# Shaping a helical minibinder for a Psychroflexus DUF4168 protein

The target, a DUF4168 domain-containing protein from Psychroflexus: MLRTIFFTLAIFVSTFSFAQTEQKVSDEQLKQFANAYQIVQQESMKVQQEMMGVIQEAGLQPQRFNEMYQAENNPNKTVEATDEEKKMFEKAMGKIESMQASIQAKMEEKVKSSGMDMKTYESIMNKMRTSPELQKRIQTLMMSQGQGK

The starting binder: GEERRRRRRRRRRRRRRRRAVKKLVKWFLINFEPQIVINIGNGDVLLEVVEFLLDLVDDDDDNVFFAYQTVFLFFELFQVLQARRRRRRRRQ

This is the structural model for those sequences.
């Protein structure tokens, strides 16, 4: 846990140090990124909805699923779940695992098909999170594309 | 014995599946922050909530799905607001 926090802080410091390199994102790269990002966001919306749907189709309300998830490895939290609810929980967890296993490869394929490799996409994504100048450029570009639907 | 092997298999499967949930939730959270920045502009409170949830996911395996439920509700609200914003601009 502390190691994960330190990695997060290191990423933040690294992106702060890269403020000079953000000036190297060309207009062509930015157009490619904007196209890839829209595809990733569309797929992210589907996956988010599918995760909720998987839980509900298994028979559990999301709040009940959360109670069972929290109690699964925590001896201080107890949930009185029926055998049927336990089967529903296992079904949902298995489906979520399958979703996670497929999403990484699917995203890499979709980003590559838009003309950008995943490393370059992730680099621009990270720069965007800490660069107001890049955010404004992307926002302007995506708004003009979004208006033309 | 056999019972010990069955308990180990269940524990390994449980760990694997919880890691999968954590990876998915982190992926959602990471990708939601830039959407707020690009599309809303005045989402500072929402960004702080998302950053808090990212820290929570990293620090506490038991609250991972709670973080997801919170972001999912904000994401649905965000979609409604974006649809209304697009309709207003088209009328201008």
């Amino acid at each position: 846990m502390l190691r994960t926090i330190f990695f997060t802080l290191a990423i933040f410091v690294s992106t702060f140090s890269f403020a000079q390199t953000e000036q190297k994102v060309s207009d062509e790269q930015l157009k490619q990124f904007a196209n890839a990002y829209q595809i990733v966001q569309q797929e992210s919306m589907k996956v988010q909805q599918e995760m909720m749907g998987v839980i509900q189709e298994a028979g559990l309300q999301p709040q009940r699923f959360n109670e069972m998830y929290q109690a699964e490895n925590n001896p201080n939290k107890t949930v009185e779940a029926t055998d049927e609810e336990k089967k529903m929980f296992e079904k949902a967890m298995g489906k979520i695992e399958s979703m996670q296993a497929s999403i990484q490869a699917k995203m890499e394929e979709k980003v590559k098909s838009s003309g950008m490799d995943m490393k370059t996409y992730e680099s621009i994504m990270n720069k965007m999170r800490t660069s107001p100048e890049l955010q404004k450029r992307i926002q302007t570009l995506m708004m003009s594309q979004g208006q033309g639907k | 014995g056999e019972e010990r092997r069955r308990r180990r298999r269940r524990r390994r499967r449980r760990r694997r599946r919880r890691r999968a949930v954590k990876k998915l939730v982190k992926w959602f959270l990471i990708n939601f922050e830039p959407q707020i920045v690009i599309n809303i502009g005045n989402g500072d409170v929402l960004l702080e909530v998302v950053e808090f949830l990212l820290d929570l996911v990293d620090d506490d395996d038991d609250n991972v799905f709670f973080a997801y439920q919170t972001v999912f509700l904000f994401f649905e609200l965000f979609q409604v607001l974006q649809a209304r914003r697009r309709r207003r601009r088209r009328r201008q």

The site is mostly helical. It includes the target's acidic Glu72, Glu90 and Glu97, nonpolar Val47, Met51, Met52 and Ile103, and basic Arg129. The binder meets it mainly with helices 1 and 3.

Nothing here is measured in a lab: every structure and outcome comes from a computed prediction. Each candidate swaps binder residues in the current lead, the best design so far.

## The aromatic contacts and the acidic patch

With methionine in place of Trp27 and proline in place of Gly41, does predicted binding go down? Trp27 rests on target Ser44, Val47, Ile103 and Met107; Gly41 has no steady contact.

Yes, sharply, and no reliable pose emerges. Methionine probably cannot cover the broad ring's footprint, though the proline could also contribute.

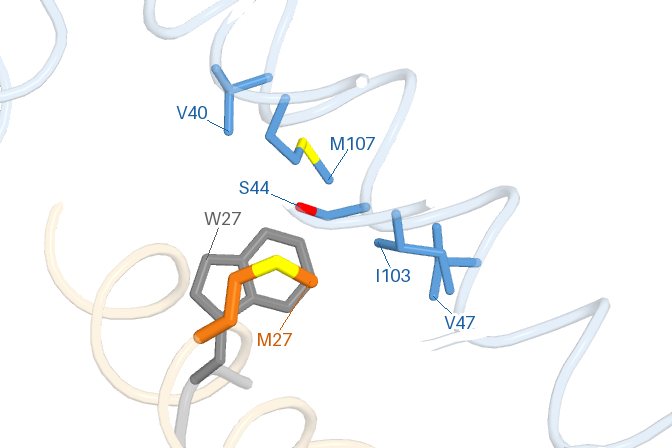
Methionine (orange) in place of Trp27 (gray), with target Ser44, Val47, Ile103 and Met107 (blue). These views use one predicted model apiece and draw its polar contacts as dashes; the text goes by what most predictions agree on, which may be fewer bonds.

Is attachment expected to improve with asparagine in place of Arg17, glutamate in place of Gln69 and leucine in place of Glu76? Arg17 forms salt bridges with target Glu90 and Glu97, Gln69 grazes the target, and Glu76 has no lasting contact.

No, it falls greatly, with no convincing pose. Removing a positive charge from the acidic patch is a plausible cause.

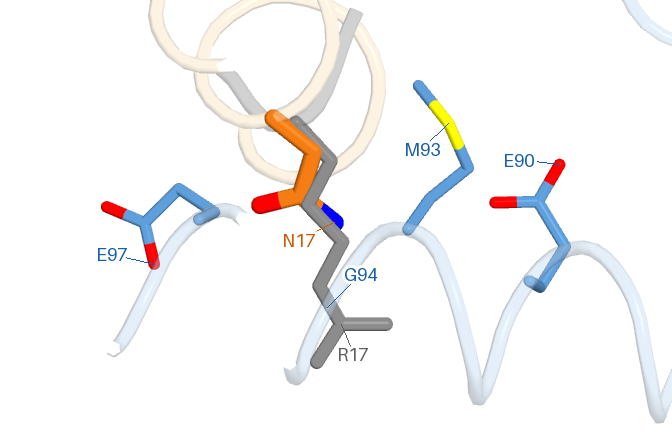
Asparagine in place of Arg17, with target Glu90, Met93 and Glu97.

Should glutamine in place of Asp58, isoleucine in place of Asp61 and glutamine in place of Arg90 bind worse in the model? Only Asp61 brushes the target, at Tyr69.

Yes, far worse, and the pose is uncertain. The contacts do not explain this.

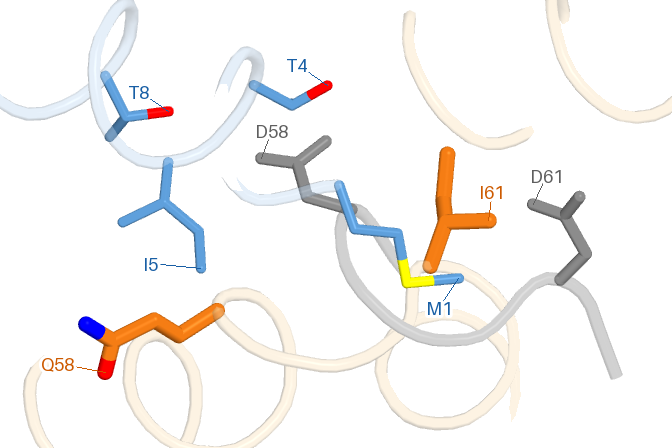
Glutamine in place of Asp58 and isoleucine in place of Asp61, laid onto the earlier pose, with target Met1, Thr4, Ile5 and Thr8.

Does predicted binding drop with isoleucine in place of Arg17, leucine in place of Val21 and tyrosine in place of Phe65? Arg17 meets the acidic patch, Val21 touches target Tyr69, Met93 and Ile96, and binder Phe65 sits against target Met51, Ile55 and Phe65.

Yes, steeply, again without a dependable pose. Both the missing charge and a hydroxyl in a greasy pocket could hurt.

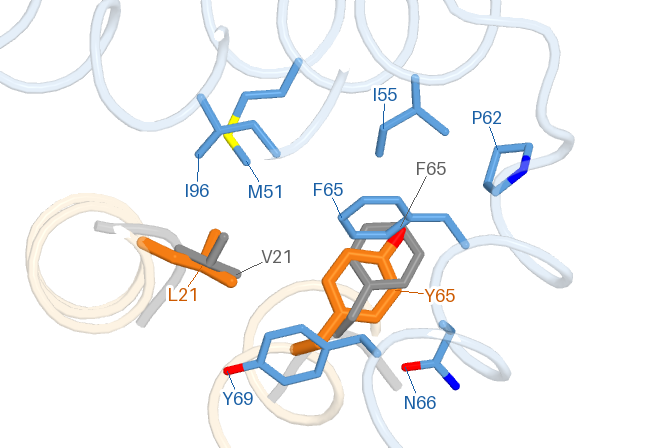
Tyrosine in place of Phe65 and leucine in place of Val21, with target Met51, Ile55, Phe65, Tyr69 and Ile96.

Does the modelled binder attach better with alanine in place of Arg17, lysine in place of Ile30 and glutamine in place of Asp59? Arg17 bridges target Glu90 and Glu97, Ile30 skims target Arg129, and Asp59 has no steady partner.

No, much less well. Ala17 retains only target Met93, although binder Arg14 picks up Glu90. Every Arg17 replacement accompanies a large loss, suggesting its reach and charge matter, but none is tested alone.

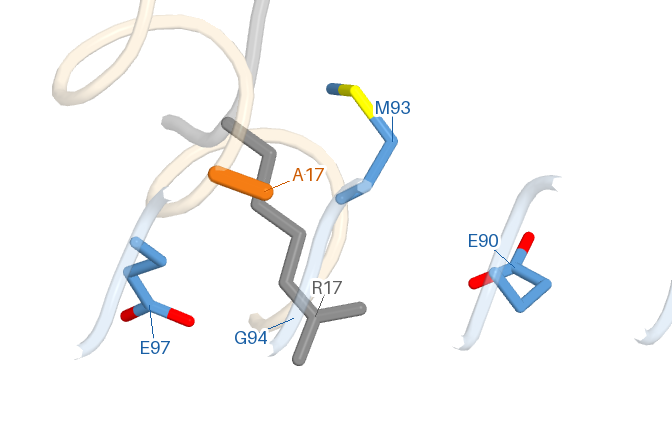
Alanine in place of Arg17, with target Glu90, Met93 and Glu97.

## The middle and far end of helix 1

Is worse binding predicted with arginine in place of Lys23 and leucine in place of Gln35? Lys23 leans on target Gln100; Gln35 touches target Gln41 and has a backbone hydrogen bond with Tyr37.

No, it should bind better, and this becomes the current lead. Both new residues keep their packing partners, the Tyr37 bond goes, and binder Tyr68 gains a hydrogen bond to target Met52's backbone. Leucine favors helices and may steady this stretch, but neither swap can claim the credit.

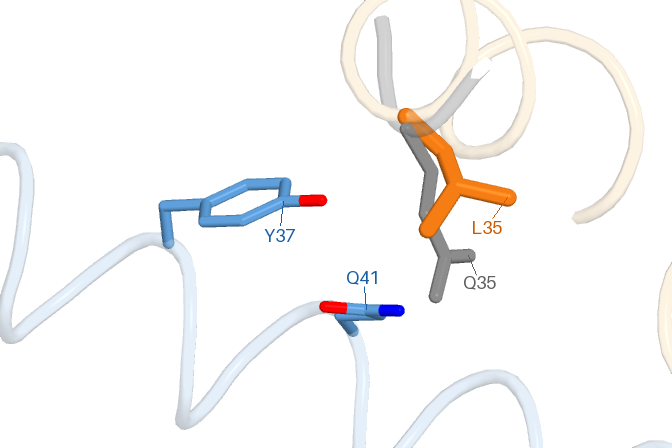
Leucine in place of Gln35, with target Tyr37 and Gln41.

With leucine in place of Val21 and glutamine in place of Phe66, does computed binding fall? Val21 now touches target Tyr69 and Met93, while Phe66 just reaches target Asn66.

No, it stays level, and the lead stands. Leu21 keeps Tyr69 and trades Met93 for Met51 and Ile96. This pocket seems to accept either aliphatic residue, which points to the other swaps in the earlier Leu21 candidate.

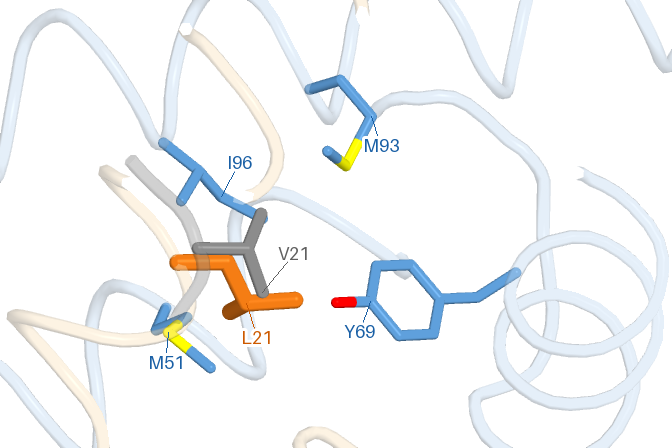
Leucine in place of Val21, with target Met51, Tyr69, Met93 and Ile96.

Does predicted attachment improve with alanine in place of Pro34, proline in place of Gly41 and glutamine in place of Phe75? Pro34 contacts target Tyr37, Met125 and Met128, Gly41 holds nothing steadily, and Phe75 lies on target Met45 and Gln48.

Yes, and all three swaps enter the current lead. Ala34 keeps only Met125 and Gln75 makes glancing contact, but binder Asn31 gains hydrogen bonds with target Gln41 and Ser44. Removing a proline may let helix 1 settle better. Since Pro41 is tolerated here, Met27 looks the likelier cause of the first candidate's loss.

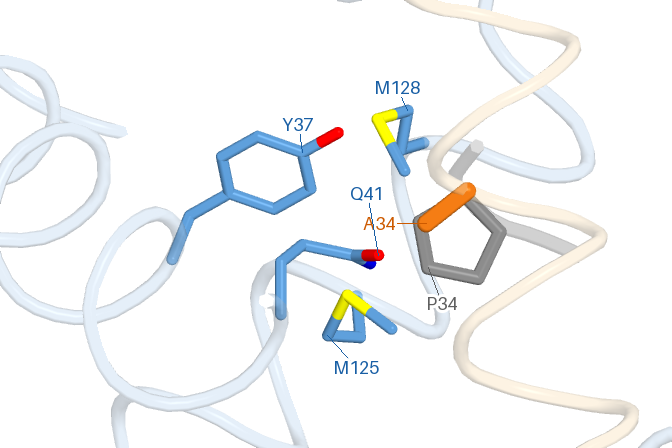
Alanine in place of Pro34, with target Tyr37, Met125 and Met128.

## Along target Tyr69 and Gln100

Is threonine in place of Arg18, with valine in place of Phe28, expected to bind worse than the current lead? Arg18 engages target Tyr69 and Asn73 and pairs with Glu72; Phe28 covers target Val47, Gln48 and Met51.

Yes, worse. Thr18 makes hydrogen bonds but no salt bridge, and Val28 reaches only Gln48. Lost charge and lost nonpolar cover could both count.

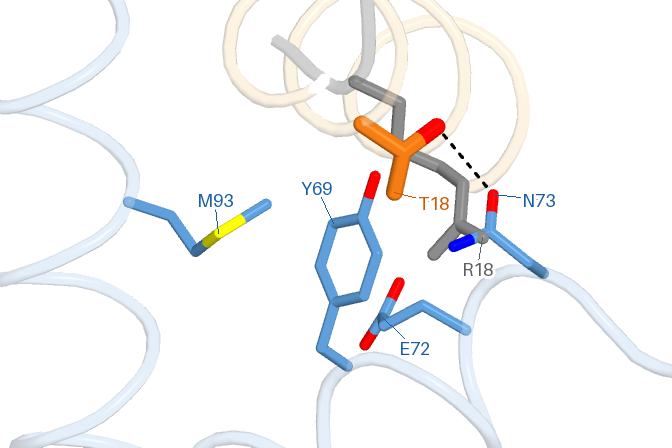
Threonine in place of Arg18, with target Tyr69, Glu72 and Asn73.

Does modelled binding decline with serine in place of Ala20, asparagine in place of Asp58 and alanine in place of Val71? Ala20 nestles against target Glu97 and Gln100; the others graze target Phe6 and Gln48, respectively.

Yes, greatly. Ser20 hydrogen-bonds to Gln100 but leaves Glu97, and the other two lose their light contacts. These small changes hardly explain so large a fall.

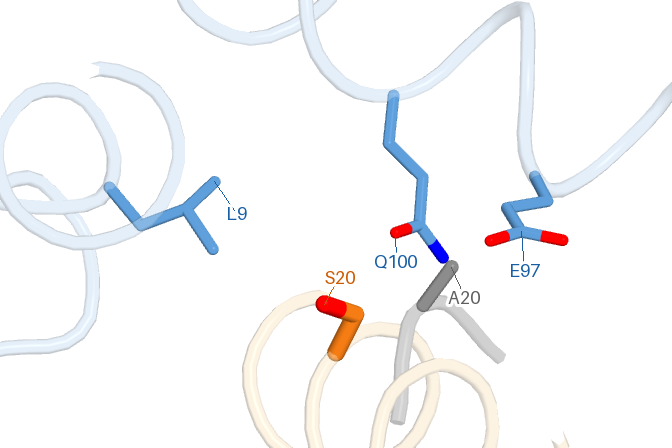
Serine in place of Ala20, with target Glu97 and Gln100.

Is attachment predicted to be better with tyrosine in place of Arg13, aspartate in place of Ala20 and histidine in place of Leu35? Arg13 pairs with target Glu90, Ala20 meets Glu97 and Gln100, and Leu35 touches Gln41.

No, it is poorer. Tyr13 has no steady contact, Asp20 keeps only Gln100, and His35 stays on Gln41. Like serine, aspartate gives up Glu97, hinting that a polar residue fits poorly here; its charge may add repulsion.

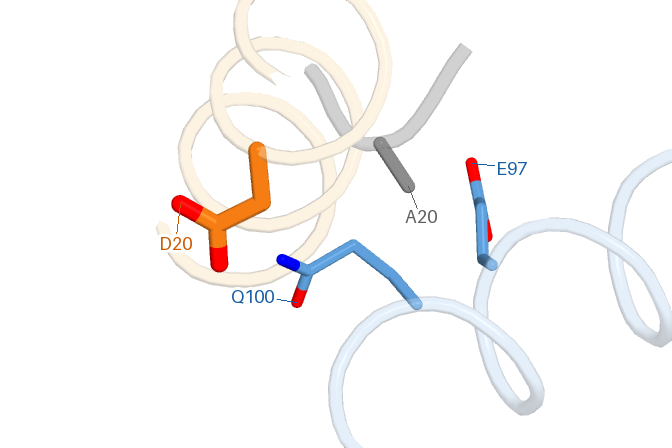
Aspartate in place of Ala20, with target Glu97 and Gln100.

## Around target Ser44 and Asn73

Should arginine in place of Asn31 and phenylalanine in place of Tyr68 bind worse in the model? Asn31 hydrogen-bonds with target Gln41 and Ser44. Tyr68 lies on target Gln48, Met51 and Met52, bonding to the backbone of Gln48 and Met52.

No, about the same, so the lead is unchanged. Arg31 keeps the Gln41 backbone bond and rests on Val40 and Ser44. Phe68 retains the packing without the hydrogen bonds, suggesting the ring matters more than the hydroxyl.

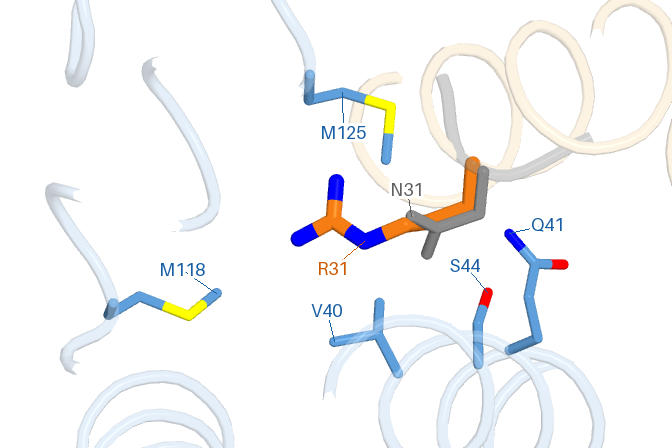
Arginine in place of Asn31, with target Val40, Gln41 and Ser44.

Does predicted binding weaken with methionine in place of Trp27, serine in place of Asn31 and histidine in place of Phe65? Trp27 spans target residues from Val40 to Met107, Asn31 bonds with Gln41 and Ser44, and binder Phe65 fills the pocket by target Met51 and Ile55.

Yes, by a wide margin. Ser31 preserves the hydrogen bonds, but Met27 touches only Val47 and Ile103, and His65 leaves the nonpolar residues for Asn66 and Gln70. Losing both hydrophobic rings is the likely reason.

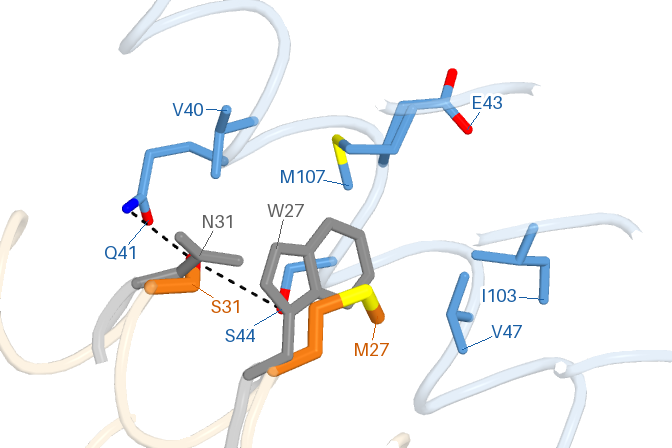
Methionine in place of Trp27 and serine in place of Asn31, with target Gln41, Ser44, Val47, Ile103 and Met107.

Is better attachment expected with glutamate in place of Arg18, glutamate in place of Lys26 and methionine in place of Glu51? Arg18 pairs with target Glu72 and Glu51 with target Arg129; Lys26 has no regular partner.

No, it is far poorer, with no trustworthy pose. The swaps remove the charges behind both salt bridges, and Glu18 would probably repel Glu72.

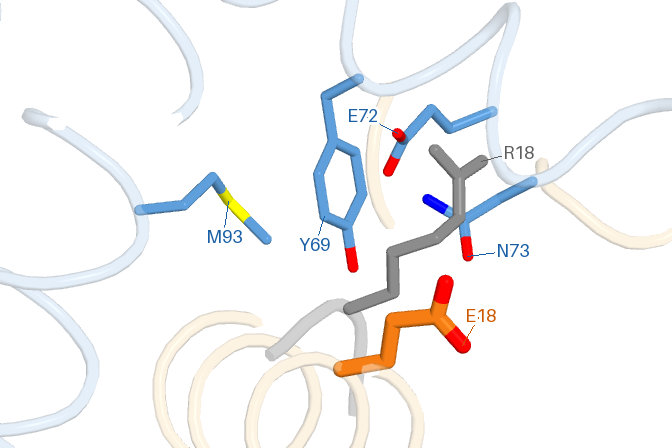
Glutamate in place of Arg18, with target Tyr69, Glu72 and Asn73.

Do tyrosine in place of Arg16, histidine in place of Arg18 and tryptophan in place of Phe72 give worse computed binding? The arginines pair with target Glu97 and Glu72, respectively, and Phe72 covers target Gln48, Gln49 and Met52.

Yes, worse. Tyr16 and His18 stay in contact without salt bridges, and Trp72 keeps only Met52. As with Thr18, hydrogen bonds apparently do not make up for the charge.

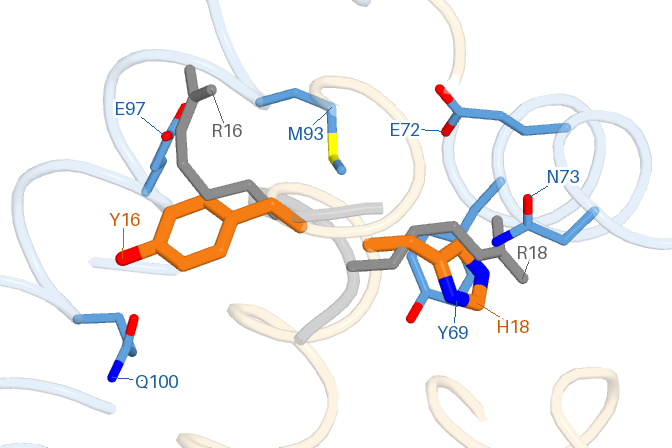
Histidine in place of Arg18 and tyrosine in place of Arg16, with target Tyr69, Glu72, Asn73 and Glu97.

With proline in place of Asn31 and glutamate in place of Asp58, does predicted binding go down? Asn31 bonds with target Gln41 and Ser44, while Asp58 brushes target Phe6.

Yes, heavily, and the pose shifts. Pro31 touches Ser44 without either hydrogen bond. Proline may distort helix 1, although every candidate altering Asp58 also fares much worse, for reasons the contacts leave unclear.

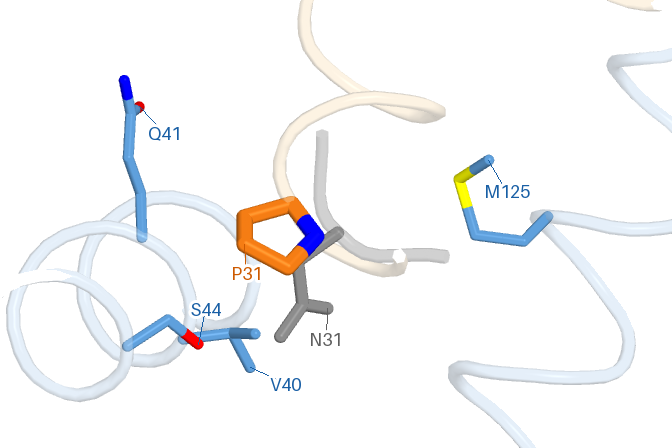
Proline in place of Asn31, with target Val40, Gln41 and Ser44.

## What this target wants

The best design overall carries Arg23, Ala34, Leu35, Pro41 and Gln75. It is predicted to bind far better than the start, with a confidently modelled interface.

Its sequence: GEERRRRRRRRRRRRRRRRAVKRLVKWFLINFEALIVINIPNGDVLLEVVEFLLDLVDDDDDNVFFAYQTVFLFQELFQVLQARRRRRRRRQ

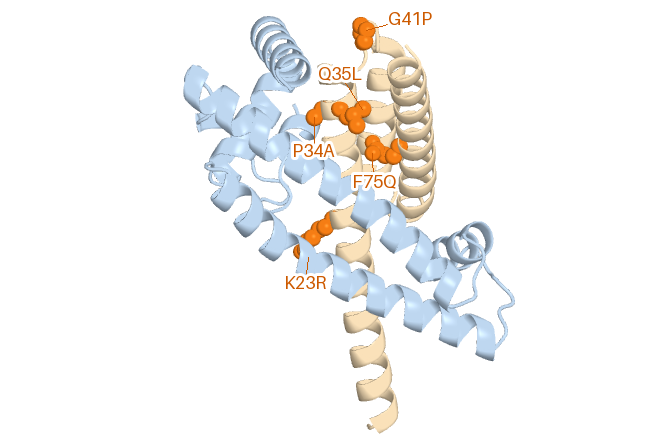
The final complex, target pale blue and binder pale orange, with side chains that differ from the start as orange spheres.

Because swaps come in groups, lessons about single positions are inferences. The predictions favor arginines at binder positions 17 and 18, supported by 13 and 16, facing target Glu72, Glu90 and Glu97. They favor large hydrophobic rings at 27, 28 and 65, against target Val47, Met51, Ile55 and Ile103. Position 68 accepts tyrosine or phenylalanine, position 21 valine or leucine, and position 20 seems to prefer alanine.

At the other end, the favored design has Ala34 and Leu35 in helix 1, Ile38 on target Ile138 and Met142, and Glu33 and Glu51 paired with target Arg129; Ile38 and Glu33 are never varied. The predictions weigh against neutral or acidic replacements for the arginines at the acidic patch, smaller or more polar residues at 27, 28 and 65, proline at 31 and, less clearly, changes to Asp58.